Client: Which surface of bacterial beta-hydroxyacyl-ACP dehydratase does this 63-residue minibinder cover?

The target sequence is: MKVSNELVLKFLPHRDPFLFVDTVQDVIAPRELATGELLPLKELVGTKVIANFHMREDHPIFAGHFPGNPIFPGVAQVEMMAQASSFIYVHAYENPYIQNMDVALVSISNAKFRKPVFPGMDLVIETECAKVRGPMVESHCRLLHDGQLVSECTVMASVKM

The starting binder is: SIQERFARELLRLMKLLVKAFEKEGDPDNVVWAPPGKLYSAKDFKAYVKRYADKHGKEEEYNQ

Here is the predicted structure of the unmutated complex.
């Protein structure tokens, strides 16, 4: 399932400069779904998200990190991956795009930062839902540039509809 | 302001990452810093302290 930029803005409450998902290329359910079938929340485990973000050269985050040497912060990369992980819910609700989800990063684990992110890069975010416990979702996340691993982490996010 | 809200959110994320490092041990891979040097977990923690002093409440940081 593809999610356009217009629909991302209806799904996520975040806005520029703290919105780090442009589009979603696919939300892959853990099994084949019949037309119009919705997953129970516990069956979201194994759902994969592939999302896209262009790191625009004039992003305000670079002014403080670092002057004269713009590098996209690792903590913002983790937030980006958490925002992408919330799109698993498109398979759980009949009208996911008419409700602004409240998504908040609760904890980070296994964070590794392998390559820098510079202005102008096109990023691919890949997430896989590992656990769902009430409003808490744990996901394994990877950030890629040109098919190469930039960073990875496990995030726990609180998602409320 | 937008800039103040942005700084508070970054600080919150920085604290979450520091907490992860404290729980799991410092990672082998660290955030990059110029010029082409890997940003050690020690360097990151020092940066978070300076960032908090500049943008956070003093009582929050010093208590």
């Amino acid at each position: 399932m593809k999610v356009s930029n217009e629909l991302v803005l209806k799904f996520l409450p975040h806005r520029d400069p703290f919105l780090f998902v442009d589009t979603v290329q696919d939300v892959i359910a853990p099994r084949e779904l019949a037309t119009g079938e919705l997953l129970p929340l516990k069956e979201l485990v194994g759902t994969k998200v592939i999302a896209n973000f262009h790191m625009r050269e004039d992003h305000p985050i670079f002014a403080g990190h670092f002057p004269g040497n713009p590098i996209f912060p690792g903590v913002a990369q983790v937030e980006m991956m958490a925002q992408a992980s919330s799109f698993i819910y498109v398979h759980a609700y009949e009208n996911p795009y008419i409700q602004n989800m409240d998504v908040a990063l609760v904890s980070i684990s296994n964070a590794k930062f392998r390559k820098p992110v510079f202005p102008g890069m096109d990023l691919v975010i890949e997430t896989e839902c590992a656990k769902v416990r009430g409003p808490m979702v744990e996901s394994h996340c990877r950030l890629l540039h040109d098919g190469q691993l930039v960073s990875e982490c496990t995030v726990m996010a609180s998602v409320k509809m | 302001s937008i800039q103040e809200r942005f700084a508070r959110e970054l600080l919150r994320l920085m604290k979450l990452l520091v907490k992860a490092f404290e729980k799991e041990g410092d990672p082998d891979n660290v955030v990059w810093a110029p010029p082409g040097k890997l940003y050690s977990a020690k360097d990151f923690k020092a940066y978070v302290k300076r960032y908090a002093d500049k943008h956070g409440k003093e009582e929050e940081y010093n208590q």

Consultant: Its first helix lies across the target from Pro17, Phe18 and Ile61, past Val75 and Glu79, to the strand bearing Leu105 and Ile108. Other parts meet the target loops around His65 and Lys115. All structures and binding effects here are computed predictions, not experimental measurements.

Client: Binder Phe6, in the first helix, rests against target Pro17, Phe18 and Ile61. What does Phe6Ile do?

Consultant: It is predicted to stabilize the complex greatly. Isoleucine keeps those partners and adds target Pro60, which binder Ile2 and Gln3 now also reach, although binder Arg12 and Leu13 lose some contacts. The smaller side chain probably lets this end of the helix settle closer. This design becomes the parent sequence, the basis for further changes.

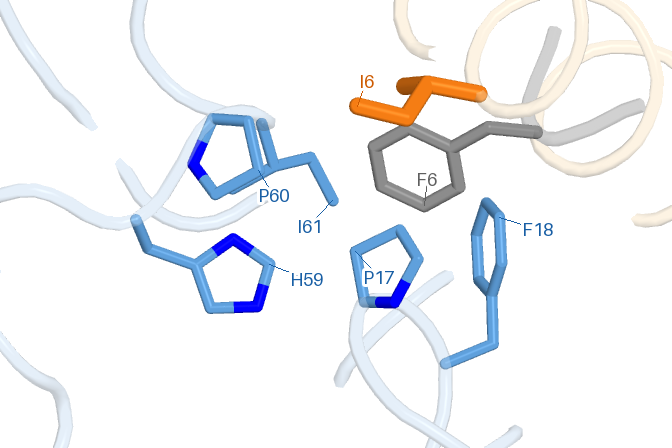
Phe6Ile, with the old side chain gray, the new one orange, and target Pro17, Phe18, His59, Pro60 and Ile61 blue. Each close-up shows one of several predicted models, with close polar atoms joined by dashes; the description keeps to bonds found in a majority of the models.

Client: In the same helix, Leu13 touches target Val75 and Glu79, while Glu24 meets target Ser109 and hydrogen-bonds to the backbone of Asn110. What about Leu13Lys with Glu24Ser?

Consultant: Predicted binding is weaker, so the parent sequence stays. Lys13 keeps both neighbors and forms a salt bridge with target Glu79, but Ser24 has no lasting contact. The cost may come from partly burying a charge, losing the hydrogen bond, or both.

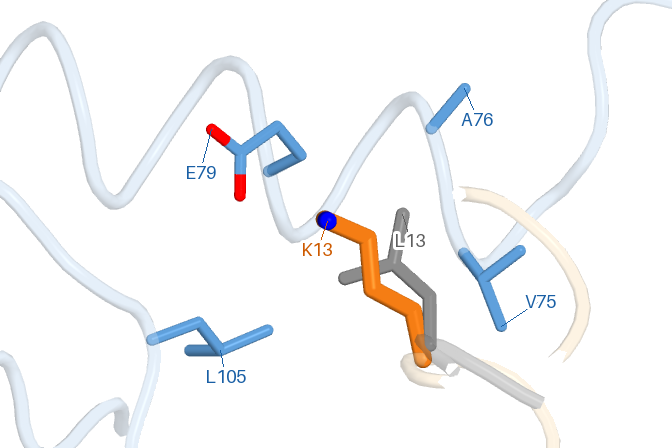
Leu13Lys beside target Val75, Ala76, Glu79 and Leu105.

Client: Met14, also in that helix, leans on target Val75. How does Met14Val fare?

Consultant: It is predicted to be severely damaging and is dropped. The design cannot be placed on the target with confidence, so its contacts offer no explanation. Valine is shorter and less suited to helices, and either property might matter.

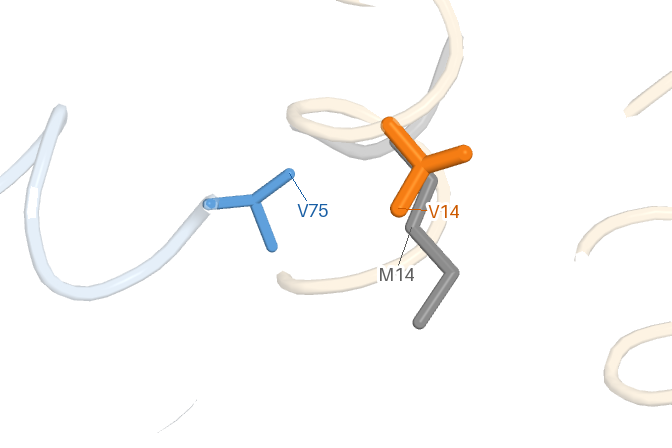
Met14Val near target Val75.

Client: A turn along, binder Leu17 sits among target Val75, Ile108 and Phe113. What happens with Leu17Ile?

Consultant: This is predicted to destabilize the complex greatly, and leucine stays. Ile17 no longer reaches target Phe113. Binder Trp32 loses that partner too, and binder Ala20 loses target Ile108. The two side chains are equal in size, so branching nearer the backbone seems to spoil the fit.

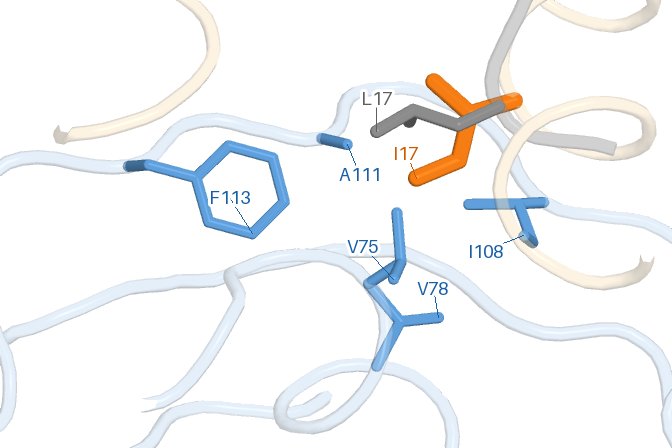
Leu17Ile among target Val75, Val78, Ile108, Ala111 and Phe113.

Client: Val30, in the binder's first strand, only grazes target Phe113. And Val30Ala?

Consultant: It is predicted to be harmless, but is not carried forward. Alanine grazes the same residue, which suggests that valine's extra bulk adds little. Binder Ala33 loses contact with target Phe66 at no evident cost.

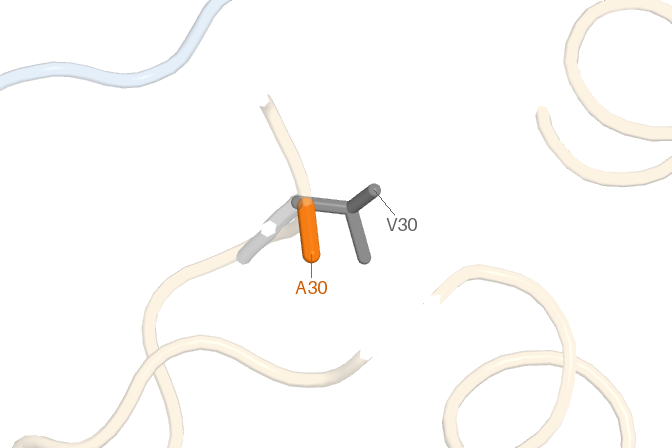
Val30Ala, with no target residue close enough to be drawn.

Client: Tyr47, in the binder's second helix, lies against target Phe66. What does Tyr47Val give?

Consultant: Predicted binding is weaker than for the parent sequence, which stands. Valine makes no consistent contact with the target, probably because it is too short to span the gap.

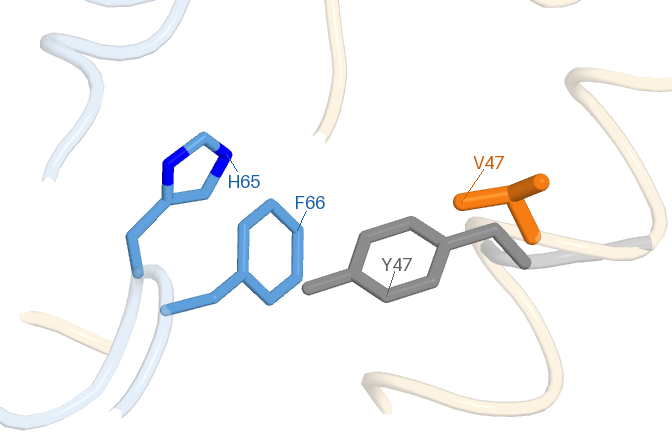
Tyr47Val with target His65 and Phe66.

Client: And Tyr47Leu, replacing that same ring beside target Phe66?

Consultant: It is predicted to be harmful, so tyrosine remains. Leucine does reach target Phe66, while binder Ala33 loses it. Taken together, the two replacements suggest that a large aromatic side chain suits this spot better than an aliphatic one.

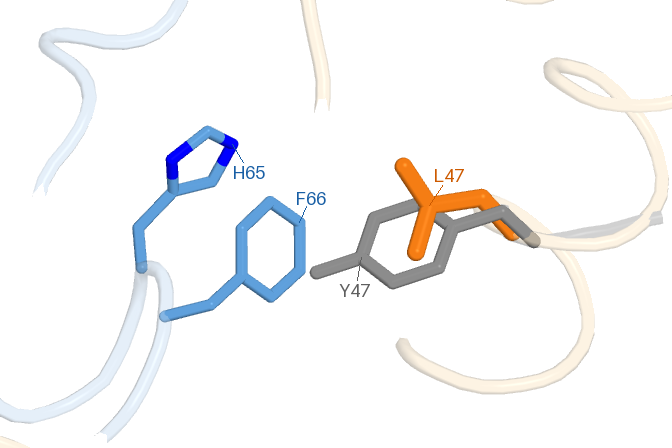
Tyr47Leu with target His65 and Phe66.

Client: Back in the first helix, Leu16 covers Leu105 and Ile108 on the target's strand. How about Leu16Trp?

Consultant: The change is predicted to destabilize the complex and is set aside. Tryptophan keeps both partners and adds target Val106 and Ser107, but binder Leu17 loses target Ile108. The bulky ring may gain its contacts at the expense of its neighbor's fit.

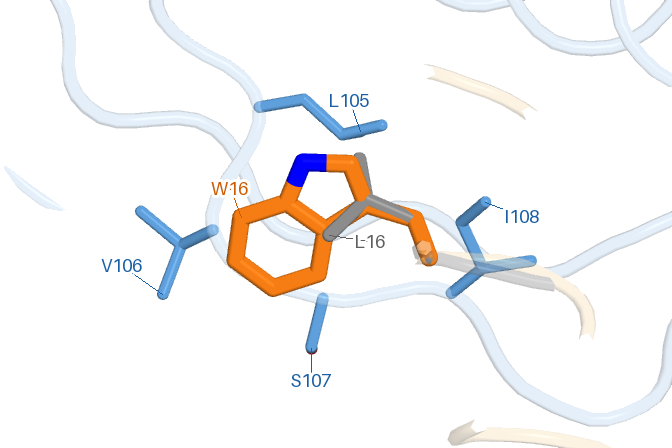
Leu16Trp over target Leu105, Val106, Ser107 and Ile108.

Client: Arg5, early in that helix, brushes target Asp16, Pro17 and Phe18. What follows from Arg5Glu?

Consultant: The charge reversal is predicted to be tolerated, with no gain to carry forward. Glutamate brushes only target Phe18. The position seems too peripheral for its charge to count for much.

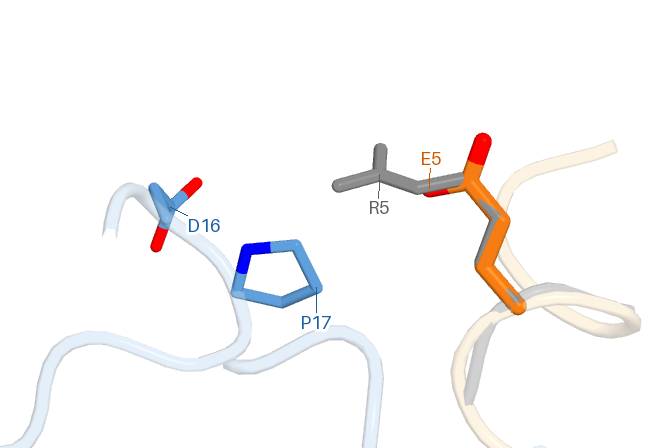
Arg5Glu near target Asp16 and Pro17.

Client: Leu38, in the binder's second strand, has a glancing contact with target Phe113. What about Leu38Met?

Consultant: Predicted binding is about the same, and the parent sequence stays. Methionine has no persistent target contact, so the original touch probably contributes little.

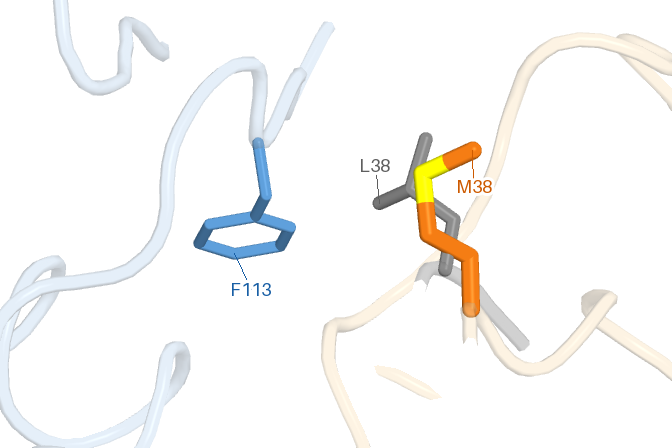
Leu38Met near target Phe113.

Client: Suppose Val30Ser comes with Lys57Leu. Binder Val30 skims target Phe113, and Lys57, in the third helix, has no regular target partner.

Consultant: The pair is predicted to be helpful, and both changes enter the parent sequence. Ser30 still skims target Phe113, and Leu57 finds no partner. Binder Ala33 and Pro34 lose target Phe66 and Asn69, respectively. These contacts do not explain the gain, and neither change can be credited alone.

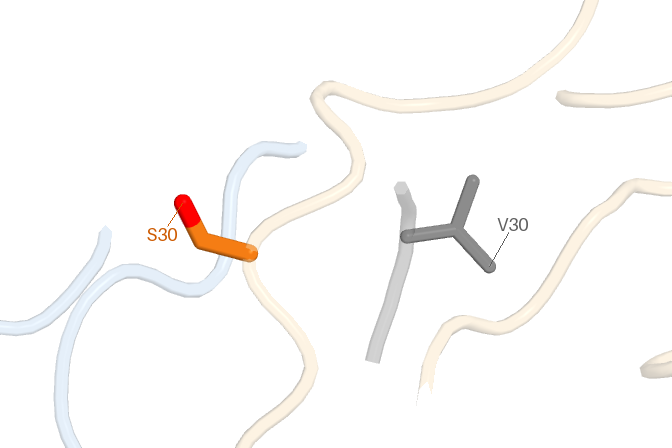
Val30Ser, with the old binder laid onto the new pose and no target residue near enough to be drawn.

Client: What about Arg5Leu with Pro35Phe? Binder Arg5 now lightly touches target Pro17 and Phe18, while Pro35, in a binder loop, has no stable target contact.

Consultant: Together they are predicted to be harmless, though neither is kept. Leu5 rests on target Pro17, Phe35 gains no firm contact, and binder Trp32 loses target Ile71 and Pro116. Small gains and losses may cancel.

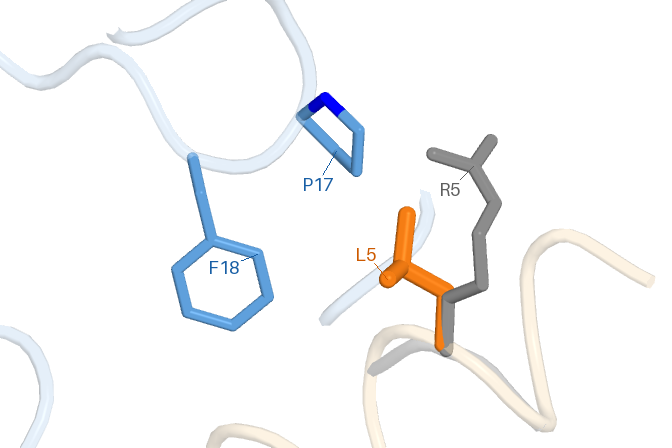
Arg5Leu beside target Pro17 and Phe18.

Client: Glu9, in the first helix, lies on target Phe18 and near the like charge of target Glu79. What does Glu9Thr do?

Consultant: Predicted binding is essentially unchanged, so glutamate stays. Threonine holds the contact with target Phe18 and removes the pairing of negative charges, which suggests that any repulsion there is minor.

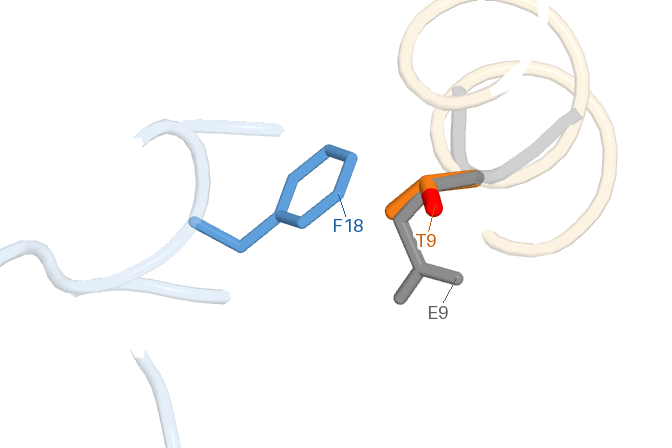
Glu9Thr beside target Phe18.

Client: And Pro35Asp alone, at the loop position where proline has no settled target partner?

Consultant: It is predicted to be highly advantageous and joins the parent sequence. Asp35 itself only grazes target His65, but its neighbors engage differently. Binder Trp32 forms a backbone-to-backbone hydrogen bond with target Gly74, binder Val31 rests on that glycine, and binder Asn29 hydrogen-bonds to target Lys112, while binder Pro34 loses target Phe66. Replacing rigid proline may let the adjoining strand seat better. The design with phenylalanine here shows no such gain, so aspartate's small size or charge probably matters too.

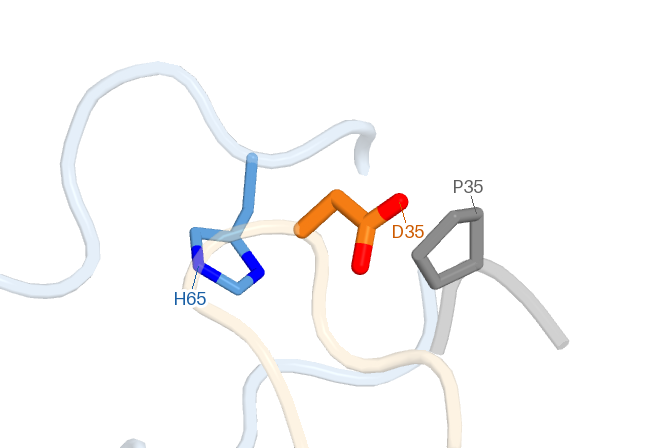
Pro35Asp near target His65, with the old binder laid onto the new pose.

Client: Leu10, in the first helix, touches target Ile61, and binder Asp35 just reaches target His65. How does Leu10Phe with Asp35Glu fare?

Consultant: Predicted binding is much weaker, and both are discarded. Phe10 adds target Pro73, while Glu35 has no lasting contact. Binder Arg5 and Pro34 gain contacts, but binder Asp26 and Asn29 lose their salt bridge and hydrogen bond to target Lys112, and binder Val31 leaves target Gly74. Either the larger ring or the longer acid could be unseating that region.

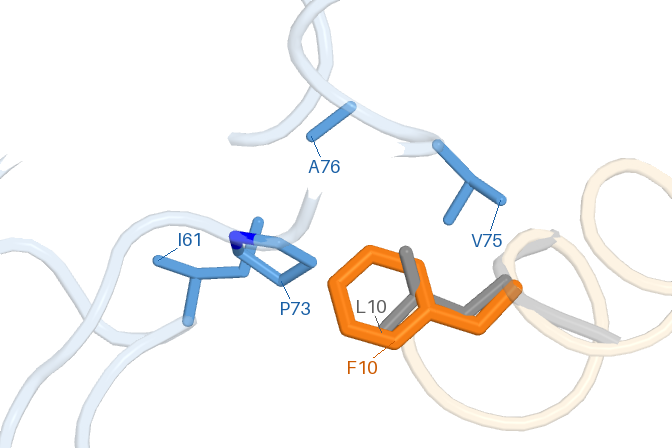
Leu10Phe among target Ile61, Pro73, Val75 and Ala76.

Client: What of Ile2His with Pro34Trp? Ile2, at the start of the first helix, meets target Pro17 and Pro60. Pro34, in the binder loop, touches target Pro73 and hydrogen-bonds through its backbone to target His65.

Consultant: The pair is predicted to be very damaging and is not kept. Trp34 lies against target Ile61, His65 and Pro73, with hydrogen bonds to Ile61, His65 and Ile71. However, His2 only brushes target Asp16 and Pro17, and binder Glu24 and Trp32 lose target Ser109 and Arg114, respectively. Lost hydrophobic packing at the helix tip, displacement by tryptophan, or both may outweigh the new contacts.

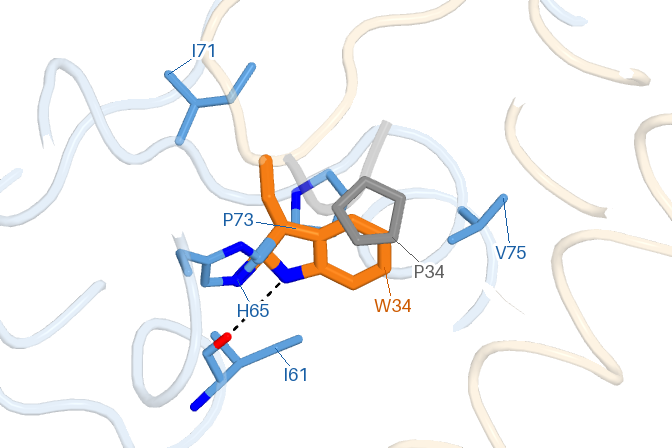
Pro34Trp with target Ile61, His65, Ile71, Pro73 and Val75.

Client: Which design comes out best overall?

Consultant: The one carrying Phe6Ile, Val30Ser, Pro35Asp and Lys57Leu. Its predicted binding is much stronger than that of the starting binder, and its interface is modelled with confidence.

Its sequence is: SIQERIARELLRLMKLLVKAFEKEGDPDNSVWAPDGKLYSAKDFKAYVKRYADKHGLEEEYNQ

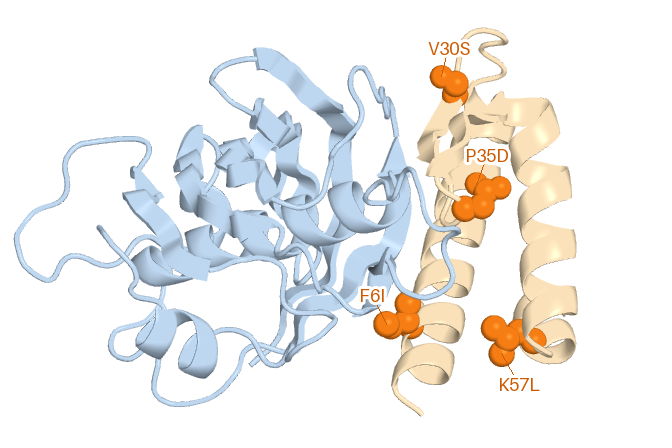
The whole final complex, with the target pale blue, the binder pale orange and the side chains that differ from the start as orange spheres.

Client: So what does this target want from a binder?

Consultant: The predictions favor a helix with a closely fitted hydrophobic face. Binder Ile2, Ile6 and Leu10 cover the target patch of Pro17, Phe18, Pro60 and Ile61. Binder Leu13, Met14 and Leu17 surround target Val75, while binder Leu16 and Ala20 cover target Ile108. Single changes favor isoleucine over phenylalanine at position 6, methionine over valine at 14, leucine over tryptophan at 16, and leucine over isoleucine at 17.

Beside the helix, they favor a strand seated on target Gly74, with binder Trp32 lying along target Phe113 to Pro116 and a short acidic residue at binder position 35. Binder Asp26 and Asn29 supply polar partners for target Lys112, and binder Arg12 pairs with target Glu79. Tyrosine is preferred at binder position 47 in the earlier comparisons, although it is not among the final contacts.

Binder positions 5, 9, 30 and 38 appear tolerant. The predictions argue against branching next to the backbone at 14 or 17, and against adding bulk merely to touch more of the target, since those extra contacts can come with losses elsewhere.